Side-chain replacements in a minibinder against a Devosia invasion associated locus B family protein

The starting design is a 64-residue minibinder with two helices. Its second helix lies across the strands of the target, an invasion associated locus B family protein from Devosia sp., while its first helix adds more scattered contacts. All structures and binding outcomes described here are predicted, and none has been measured.

Target sequence: MRLMTRGNFTRILACALLLSPTGLSSVVAQEVEKLGTFQFWTAWKGSDANGLLCYVSSQPQQALPTNVNRDPIHFLVIDRKGLGTSNEVQTLVGYPLETDSTPEVSIDGRSYDMVVEGSAAWLASASEEGAFVAAMKAGSEMIVKARSQRGTDTTDTYSLLGVTAALNKINSDCN

Starting binder sequence: QKESLEEIRKFFKKRRKELAEEYAPLLDELKKGIDNGDDDSEAKYILIKIIIQSPEYFFQKYYQ

Predicted starting complex, target first:
């Protein structure tokens, strides 16, 4: 059993502010700037009700199986300057993930477990985000394996070429 | 006051679903722009998804 800590209360309050209809309407009215495309990765600068929000994104070079309908598939590293967080690793797999499943992301053969909610997945251990991003910068290929709520296994293969340059770009320009 | 972790989890899941439903028509429109190669649509689609999914990220980050 875990009591709500001061840090958790602050994060919950910030999330409630982000979830207000007024806050989301403000974000939709703002422009999001493309900072640049670096091989297979694109850097973006935007904002939300809490301030600057910058991210790098890529789409898989191969998404298997090909015989299923999927919403847009992305892998993301996100800096939320307004909330003081960095290196948030998230993937949007384009379908409802199997509840309580543990997708796997690997970089050059080293695997990391993920946790799911809806169509999004994050690293199971948030303390590993920094080391994971360092592995992305050093690696060549990244593979995400996940399972849909309907039981379909997917394999999404990403190139890591350009991710360092894209991350450097948001580090320079997300101000 | 009963401020259980489970009640907070249920609140954020409910809010995420409400926001996803509210913005579904806009997300559908942005998906069409992505299909046409429009960078502005892609940027906005990703940003909205990041924002709608934020409660789950913060919950996972602090309760793992």
């Amino acid at each position: 059993m875990r009591l709500m800590t001061r840090g958790n209360f602050t994060r919950i309050l910030a999330c409630a502010l982000l979830l207000s209809p007024t806050g989301l309407s403000s974000v939709v009215a703002q422009e999001v700037e493309k900072l640049g495309t670096f091989q297979f990765w694109t850097a973006w600068k935007g904002s939300d009700a809490n301030g600057l929000l910058c991210y790098v994104s890529s789409q898989p070079q191969q998404a298997l199986p090909t015989n299923v309908n999927r919403d847009p598939i992305h892998f993301l590293v996100i800096d939320r300057k307004g909330l003081g967080t960095s290196n948030e690793v998230q993937t949007l797999v384009g379908y409802p993930l199997e509840t309580d499943s543990t997708p796997e992301v690997s970089i050059d053969g080293r695997s990391y477990d993920m946790v799911v909610e809806g169509s999004a997945a994050w690293l199971a251990s948030a303390s590993e985000e920094g080391a994971f991003v360092a592995a992305m910068k050093a690696g060549s290929e990244m593979i995400v394996k996940a399972r849909s709520q309907r039981g379909t296994d997917t394999t999404d293969t990403y190139s890591l070429l350009g991710v360092t340059a894209a991350l450097n770009k948001i580090n320079s320009d997300c101000n | 006051q009963k401020e259980s972790l489970e009640e907070i989890r249920k609140f954020f899941k409910k809010r995420r679903k409400e926001l996803a439903e509210e913005y579904a028509p806009l997300l559908d429109e942005l998906k069409k722009g992505i299909d046409n190669g429009d960078d502005d649509s892609e940027a906005k689609y990703i940003l909205i998804k990041i924002i709608i999914q934020s409660p789950e990220y913060f919950f996972q980050k602090y309760y793992q």

Binder I46 and I50 rest on a largely hydrophobic surface formed by target L53, Y55, H74, L76 and I78. Around it, salt bridges join binder K13 and R16 to target E117, binder K31 to target D71, and binder D39 to target K34.

The first mutant is R15->W/Y57->K. Binder R15, in the first helix, grazes target S20 and P21, while Y57, in the second, lies against target E88 and W122 and hydrogen-bonds to E129. Predicted binding is essentially unchanged. In a shifted pose, W15 meets target C15, A16 and L19, and K57 meets target R80 and L83, so new contacts may offset lost ones.

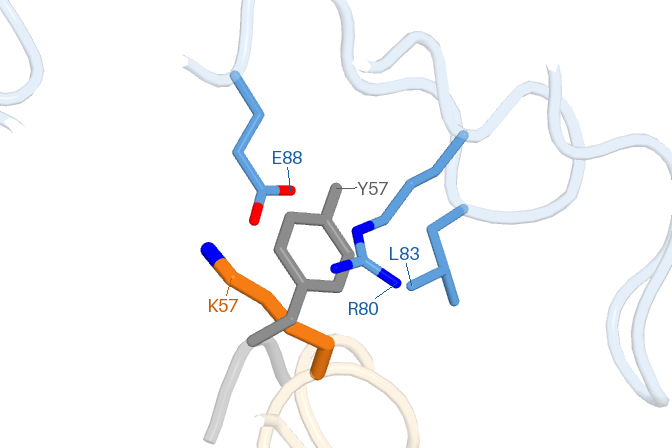
Y57->K near target R80, L83 and E88, with the old binder overlaid on the new pose (old side chain gray, new orange, target residues blue). Here and below, any dashes link polar atoms that lie close in one sampled model; the text follows the consensus of the predictions, so the two can differ.

R15->A/I46->L, also made from the starting design, trims the same arginine and alters the isoleucine that contacts target Y55, H74 and L76. It ranks about the same. Leucine keeps those partners and A15 only brushes the target, suggesting that either aliphatic shape suits position 46.

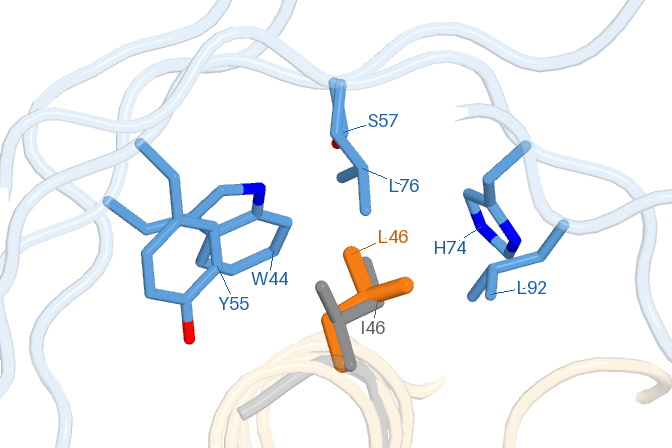
I46->L among target W44, Y55, S57, H74, L76 and L92.

I50->K/F58->A replaces the second-helix residues that cover target L53, Y55, L76 and I78, and target R80 and L83, respectively. The mutant ranks far worse, and no reliable pose emerges. Placing a charge on a hydrophobic surface is a likely cause, although losing the phenylalanine may contribute.

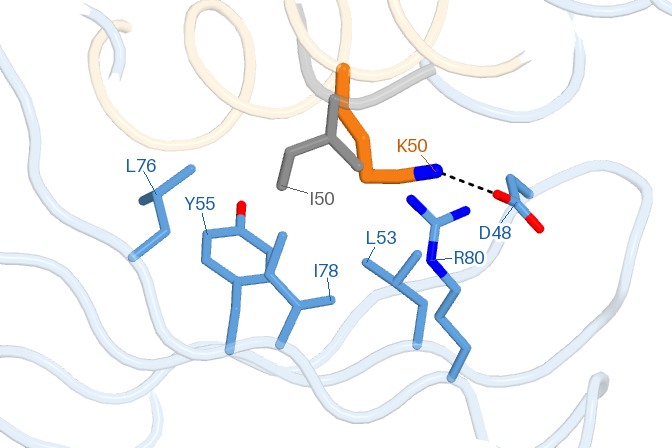
I50->K with target D48, L53, Y55, L76, I78 and R80.

Y62->N/Q64->M changes two residues near the binder's C-terminus, neither in lasting contact with the target. Predicted binding is improved, and this becomes the best design so far, so both replacements are carried forward. The new residues form no stable contacts either. Elsewhere, binder Y23 gains a hydrogen bond to the target L24 backbone and binder Y57 reaches target R80, but local contacts do not explain the gain.

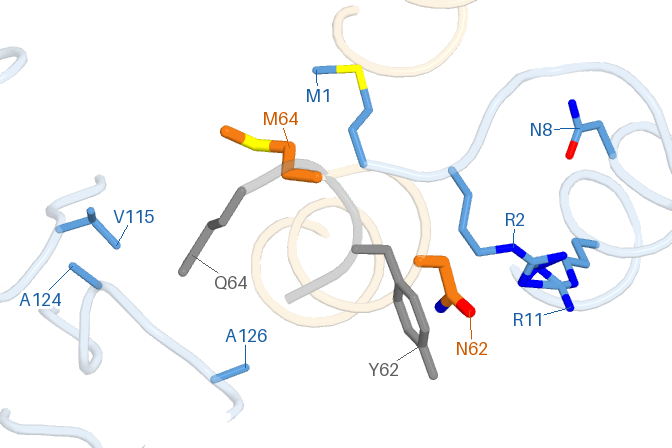
Y62->N/Q64->M with target M1, R2, N8, R11, V115, A124 and A126.

Y23->D/L47->V removes that first-helix tyrosine, which lies on target L24 and V27, and shortens a second-helix leucine touching target V32, L53 and Y55. Predicted binding is greatly reduced. The binder moves, D23 hydrogen-bonds to target S25, and V47 falls short of target L53. Lost packing at either site could be responsible.

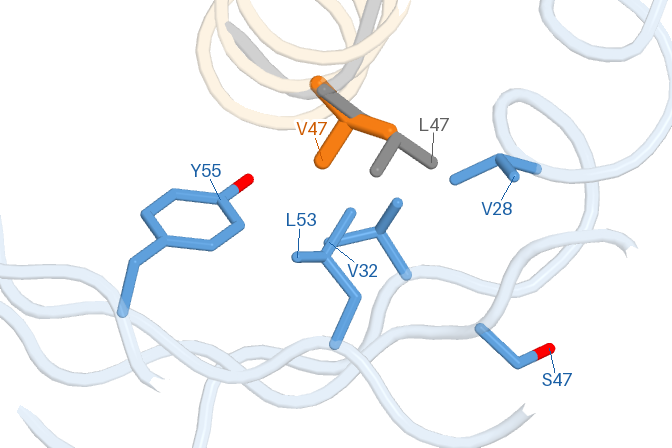
L47->V beside target V28, V32, S47, L53 and Y55.

In E42->K/I48->V, the original glutamate contacts target W44 and hydrogen-bonds to H74, while the isoleucine skims target V27. The mutant ranks level with the best design so far. K42 leans on target H74 and V48 has no consistent partner, so the glutamate's hydrogen bond appears dispensable.

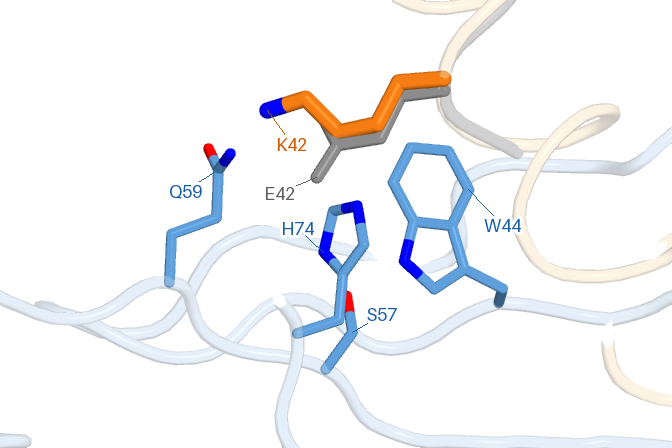
E42->K near target W44, S57, Q59 and H74.

A43->I/Q53->Y enlarges two second-helix residues. A43 sits against target V32 and W44, with its backbone hydrogen-bonded to Y55, and Q53 touches target A120 and W122. Predicted binding is about the same. The pose shifts, I43 retains only target W44, and Y53 adds contacts with target L92, E117 and S119. These gains may balance losses such as the salt bridge to target K34.

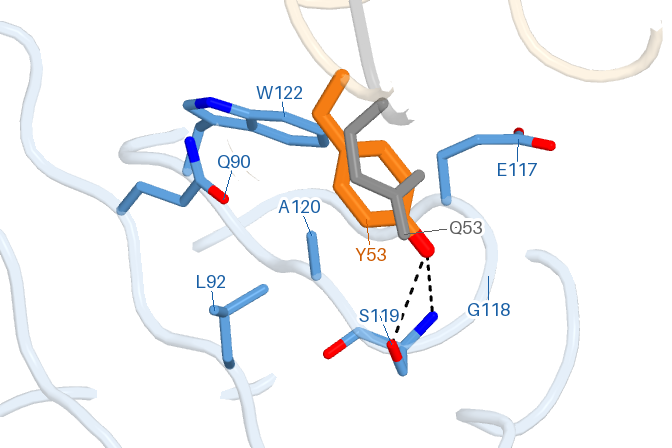
Q53->Y with target Q90, L92, E117, S119, A120 and W122.

R15->L/E56->K replaces the arginine, now resting on target L19, and reverses a second-helix charge beside target E117 and W122. The mutant underperforms in silico. L15 keeps its partner, but K56 touches only target E117, which loses its salt bridge to binder K13 as the pose shifts. Although removing a like-charge pair looks attractive, another cation may crowd a site already served by binder K13 and R16.

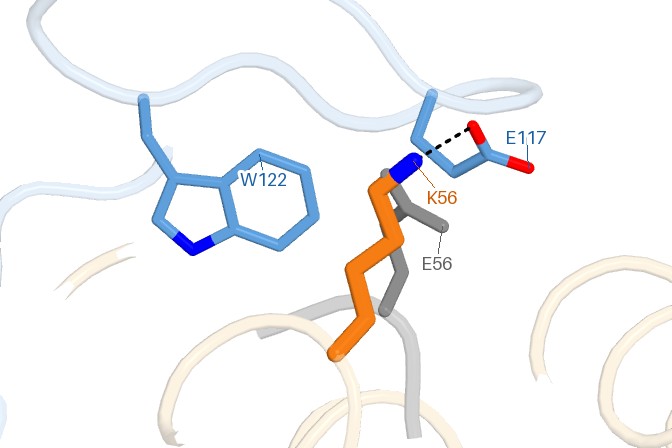
E56->K beside target E117 and W122.

Q53->M/S54->I exchanges the glutamine on target A120 and W122 and the serine that hydrogen-bonds to target R80. The pair is predicted to impair binding. M53 adds target E117, I54 meets target L83, and binder I50 loses touch with target L76. Since position 53 accepted tyrosine, replacing the small polar serine is the more plausible cause.

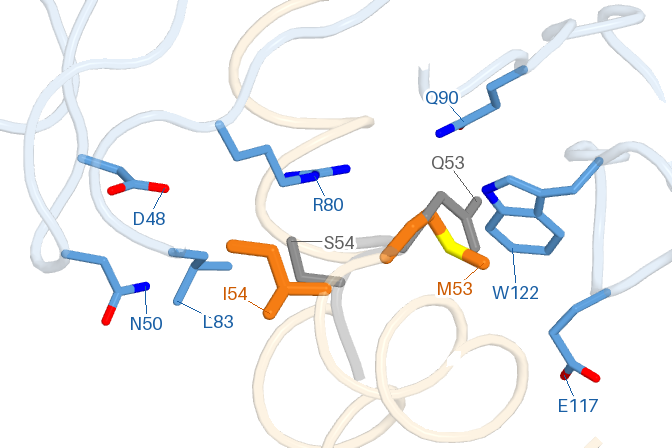
Q53->M/S54->I with target R80, L83, Q90, E117 and W122.

I46->Y/Y63->L puts a ring in place of the isoleucine on target Y55, H74 and L76, and changes a tyrosine with no regular partner. The ranking hardly moves. Y46 keeps those contacts and adds target S57, while L63 grazes target R2. Position 46 seems to have room for an aromatic group.

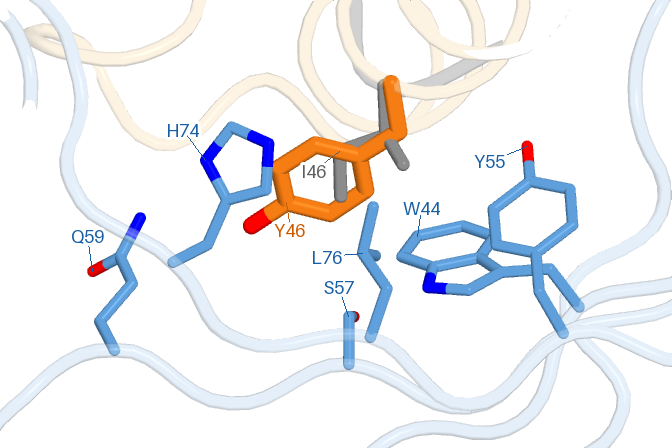
I46->Y among target W44, Y55, S57, Q59, H74 and L76.

R15->A/D39->E shortens the arginine on target L19 and lengthens the second-helix acid paired with target K34. Predicted binding is effectively unchanged. A15 loses contact, whereas E39 preserves the salt bridge and touches target W44. Either acid apparently serves here.

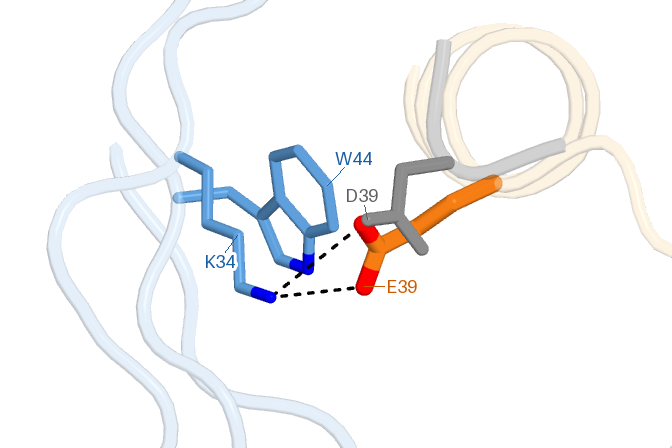
D39->E beside target K34 and W44.

L5->E/I50->E introduces acids at a first-helix position outside the interface and at the isoleucine covering target L53, Y55, L76 and I78. The mutant ranks far worse. In an altered pose, E50 keeps only I78 of those partners, bonding instead to target R80 and Q90 near the like-charged E88. As with lysine, charge seems a poor substitute for hydrophobic packing here, even when a salt bridge forms.

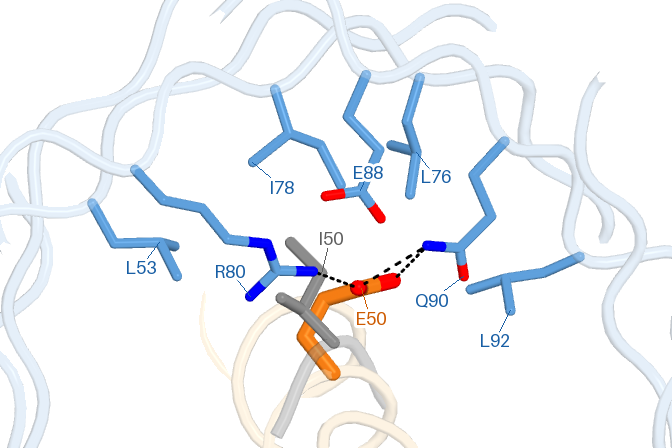
I50->E with target L53, L76, I78, R80, E88, Q90 and L92.

F12->H/Y45->W changes a first-helix phenylalanine without a stable partner and a second-helix tyrosine on target P72. It performs much like the best design so far in silico. H12 stays free, and W45 spans target P72 and L92 as the binder shifts. Losses elsewhere may cancel the added packing.

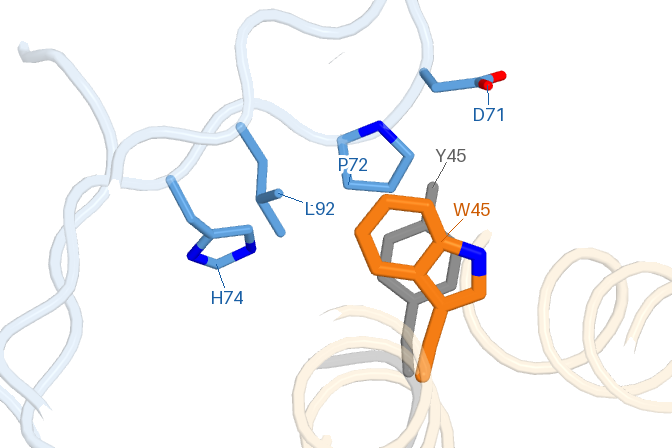
Y45->W near target D71, P72, H74 and L92.

F58->M/Q60->M lies late in the second helix, where F58 touches target L83 and Q60 brushes target V115 and W122. Predicted binding stays about level. M58 turns to target R11 and C15, and M60 settles onto target V115 and W122. Closer packing at this edge appears to bring little net benefit.

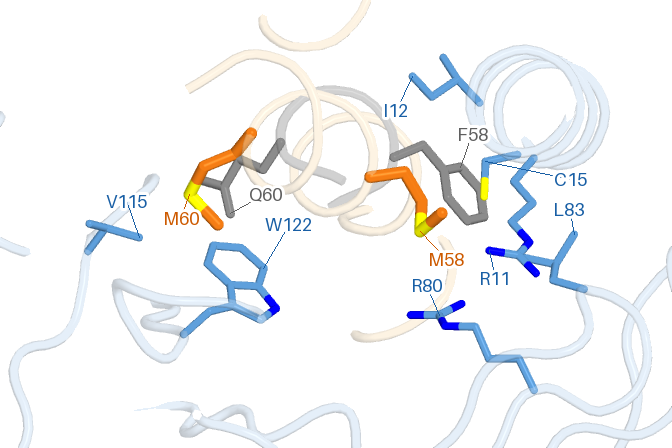
F58->M/Q60->M with target R11, C15, L83, V115 and W122.

R16->Y/K44->T removes the first-helix arginine paired with target E117 and a second-helix lysine that skims target Q30 and V32. The mutant ranks worse. The pose changes, Y16 touches target E117 without a salt bridge, and T44 has no lasting contact. The lost charge pair is the likeliest explanation.

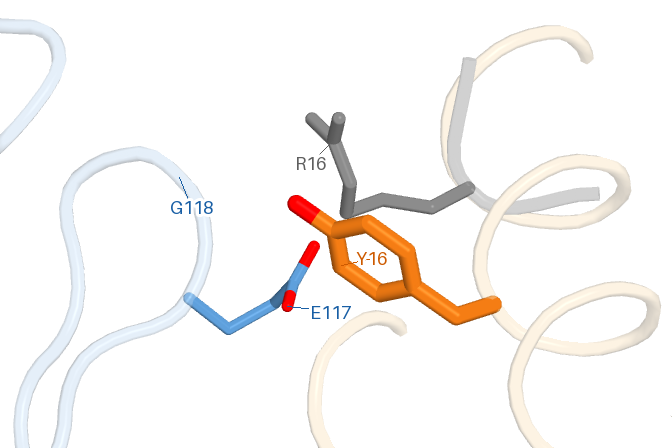
R16->Y beside target E117 and G118.

E22->Y/I34->F places rings at first-helix positions that contact target L24 and P72, respectively. There is no clear change in predicted binding. Y22 stays on target L24, and F34 extends from target P72 to Q59 and H74, so both sites seem to accept bulk without rewarding it.

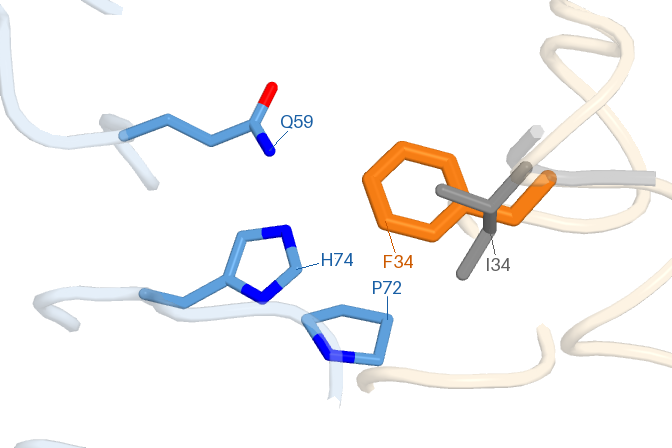
I34->F near target Q59, P72 and H74.

R15->Q/A43->R alters the arginine on target L19 and the alanine tucked against target V32 and W44. It is predicted to impair binding severely. Q15 makes only glancing contacts, while R43 keeps the alanine's partners but approaches target K34 in a shifted pose. Because isoleucine was tolerated at 43, as were several residues at 15, charge repulsion is a likelier cause than size alone.

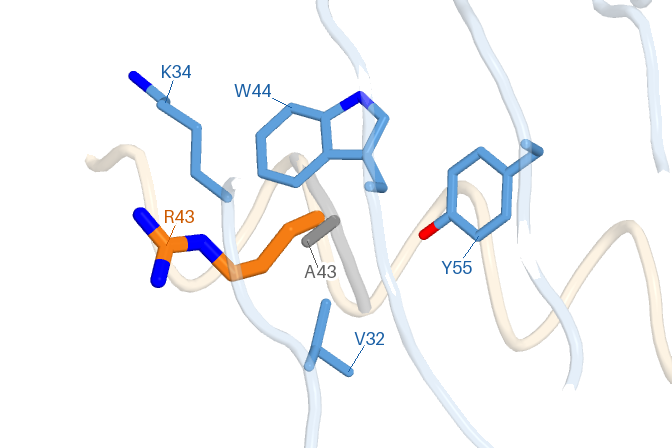
A43->R with target V32, K34, W44 and Y55.

R16->V/D39->Y replaces residues that form salt bridges with target E117 and K34, respectively. Predicted binding is reduced. The binder repositions, leaving V16 without a steady partner and Y39 just reaching target W44. The result fits a useful role for the arginine, though the two lost bridges cannot be weighed separately.

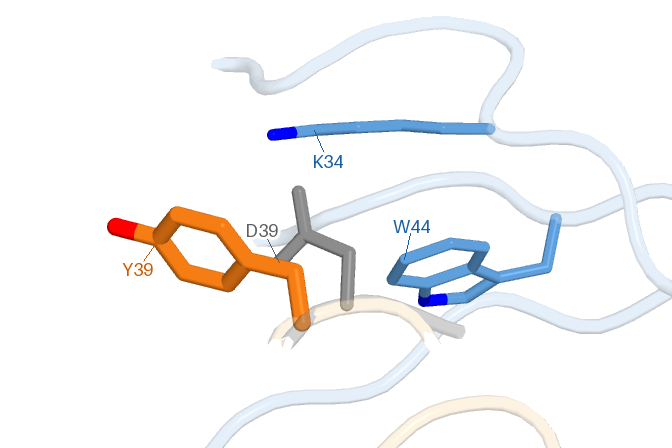
D39->Y beside target K34 and W44.

L47->N/Q53->N substitutes asparagine for the leucine on target V32, L53 and Y55 and for the glutamine on target A120 and W122. The mutant outperforms the best design so far in silico, and both replacements are kept. In an adjusted pose, N47 still contacts target V32 and Y55 while hydrogen-bonding to Y55 and the S47 backbone. N53 hydrogen-bonds to target Q90 and stays against W122. The short amides probably satisfy polar groups bordering the hydrophobic surface, but neither can be credited alone.

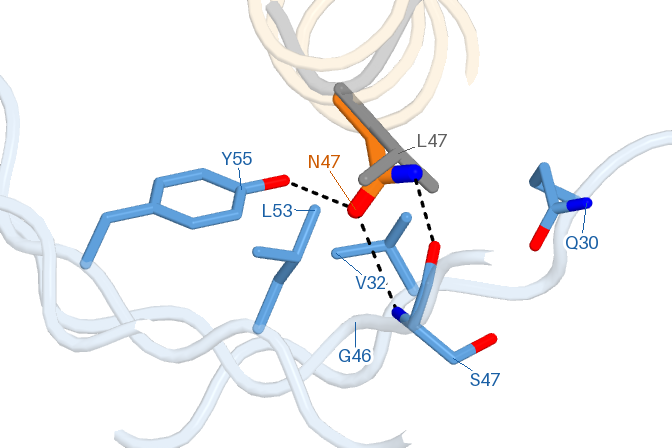
L47->N among target Q30, V32, G46, S47, L53 and Y55.

The best design overall carries L47->N/Q53->N/Y62->N/Q64->M. It ranks far better than the starting design, and its interface is predicted with confidence.

Final binder sequence: QKESLEEIRKFFKKRRKELAEEYAPLLDELKKGIDNGDDDSEAKYINIKIIINSPEYFFQKNYM

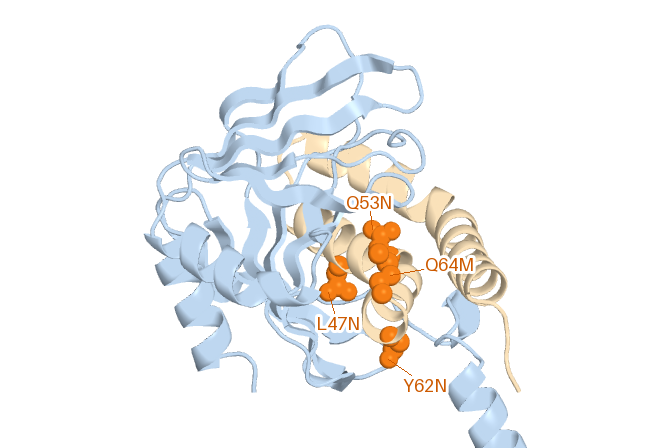
The whole final complex, with the target pale blue, the binder pale orange and side chains that differ from the start as orange spheres.

Against this target, the predictions favor a helix that presents hydrophobic side chains to target L53, Y55, L76 and I78. Isoleucine is preferred to a charged residue at binder position 50, while position 46 accepts isoleucine, leucine or tyrosine. Alongside these, the favored binder residues are an uncharged one at 43, asparagines at 47 and 53 for hydrogen bonding, and serine at 54 facing target R80. Further out, the models favor arginine at binder position 16 opposite target E117, and accommodate either acid at 39 opposite target K34. Binder N62 and M64 help as a pair, for no evident structural reason.

The predictions argue against charge at binder position 50, a positive residue at 43 or 56, loss of R16, and the combinations Y23->D/L47->V and Q53->M/S54->I. Extra bulk at the margins brings little. Because every mutant carries two replacements, each single-position preference remains an inference.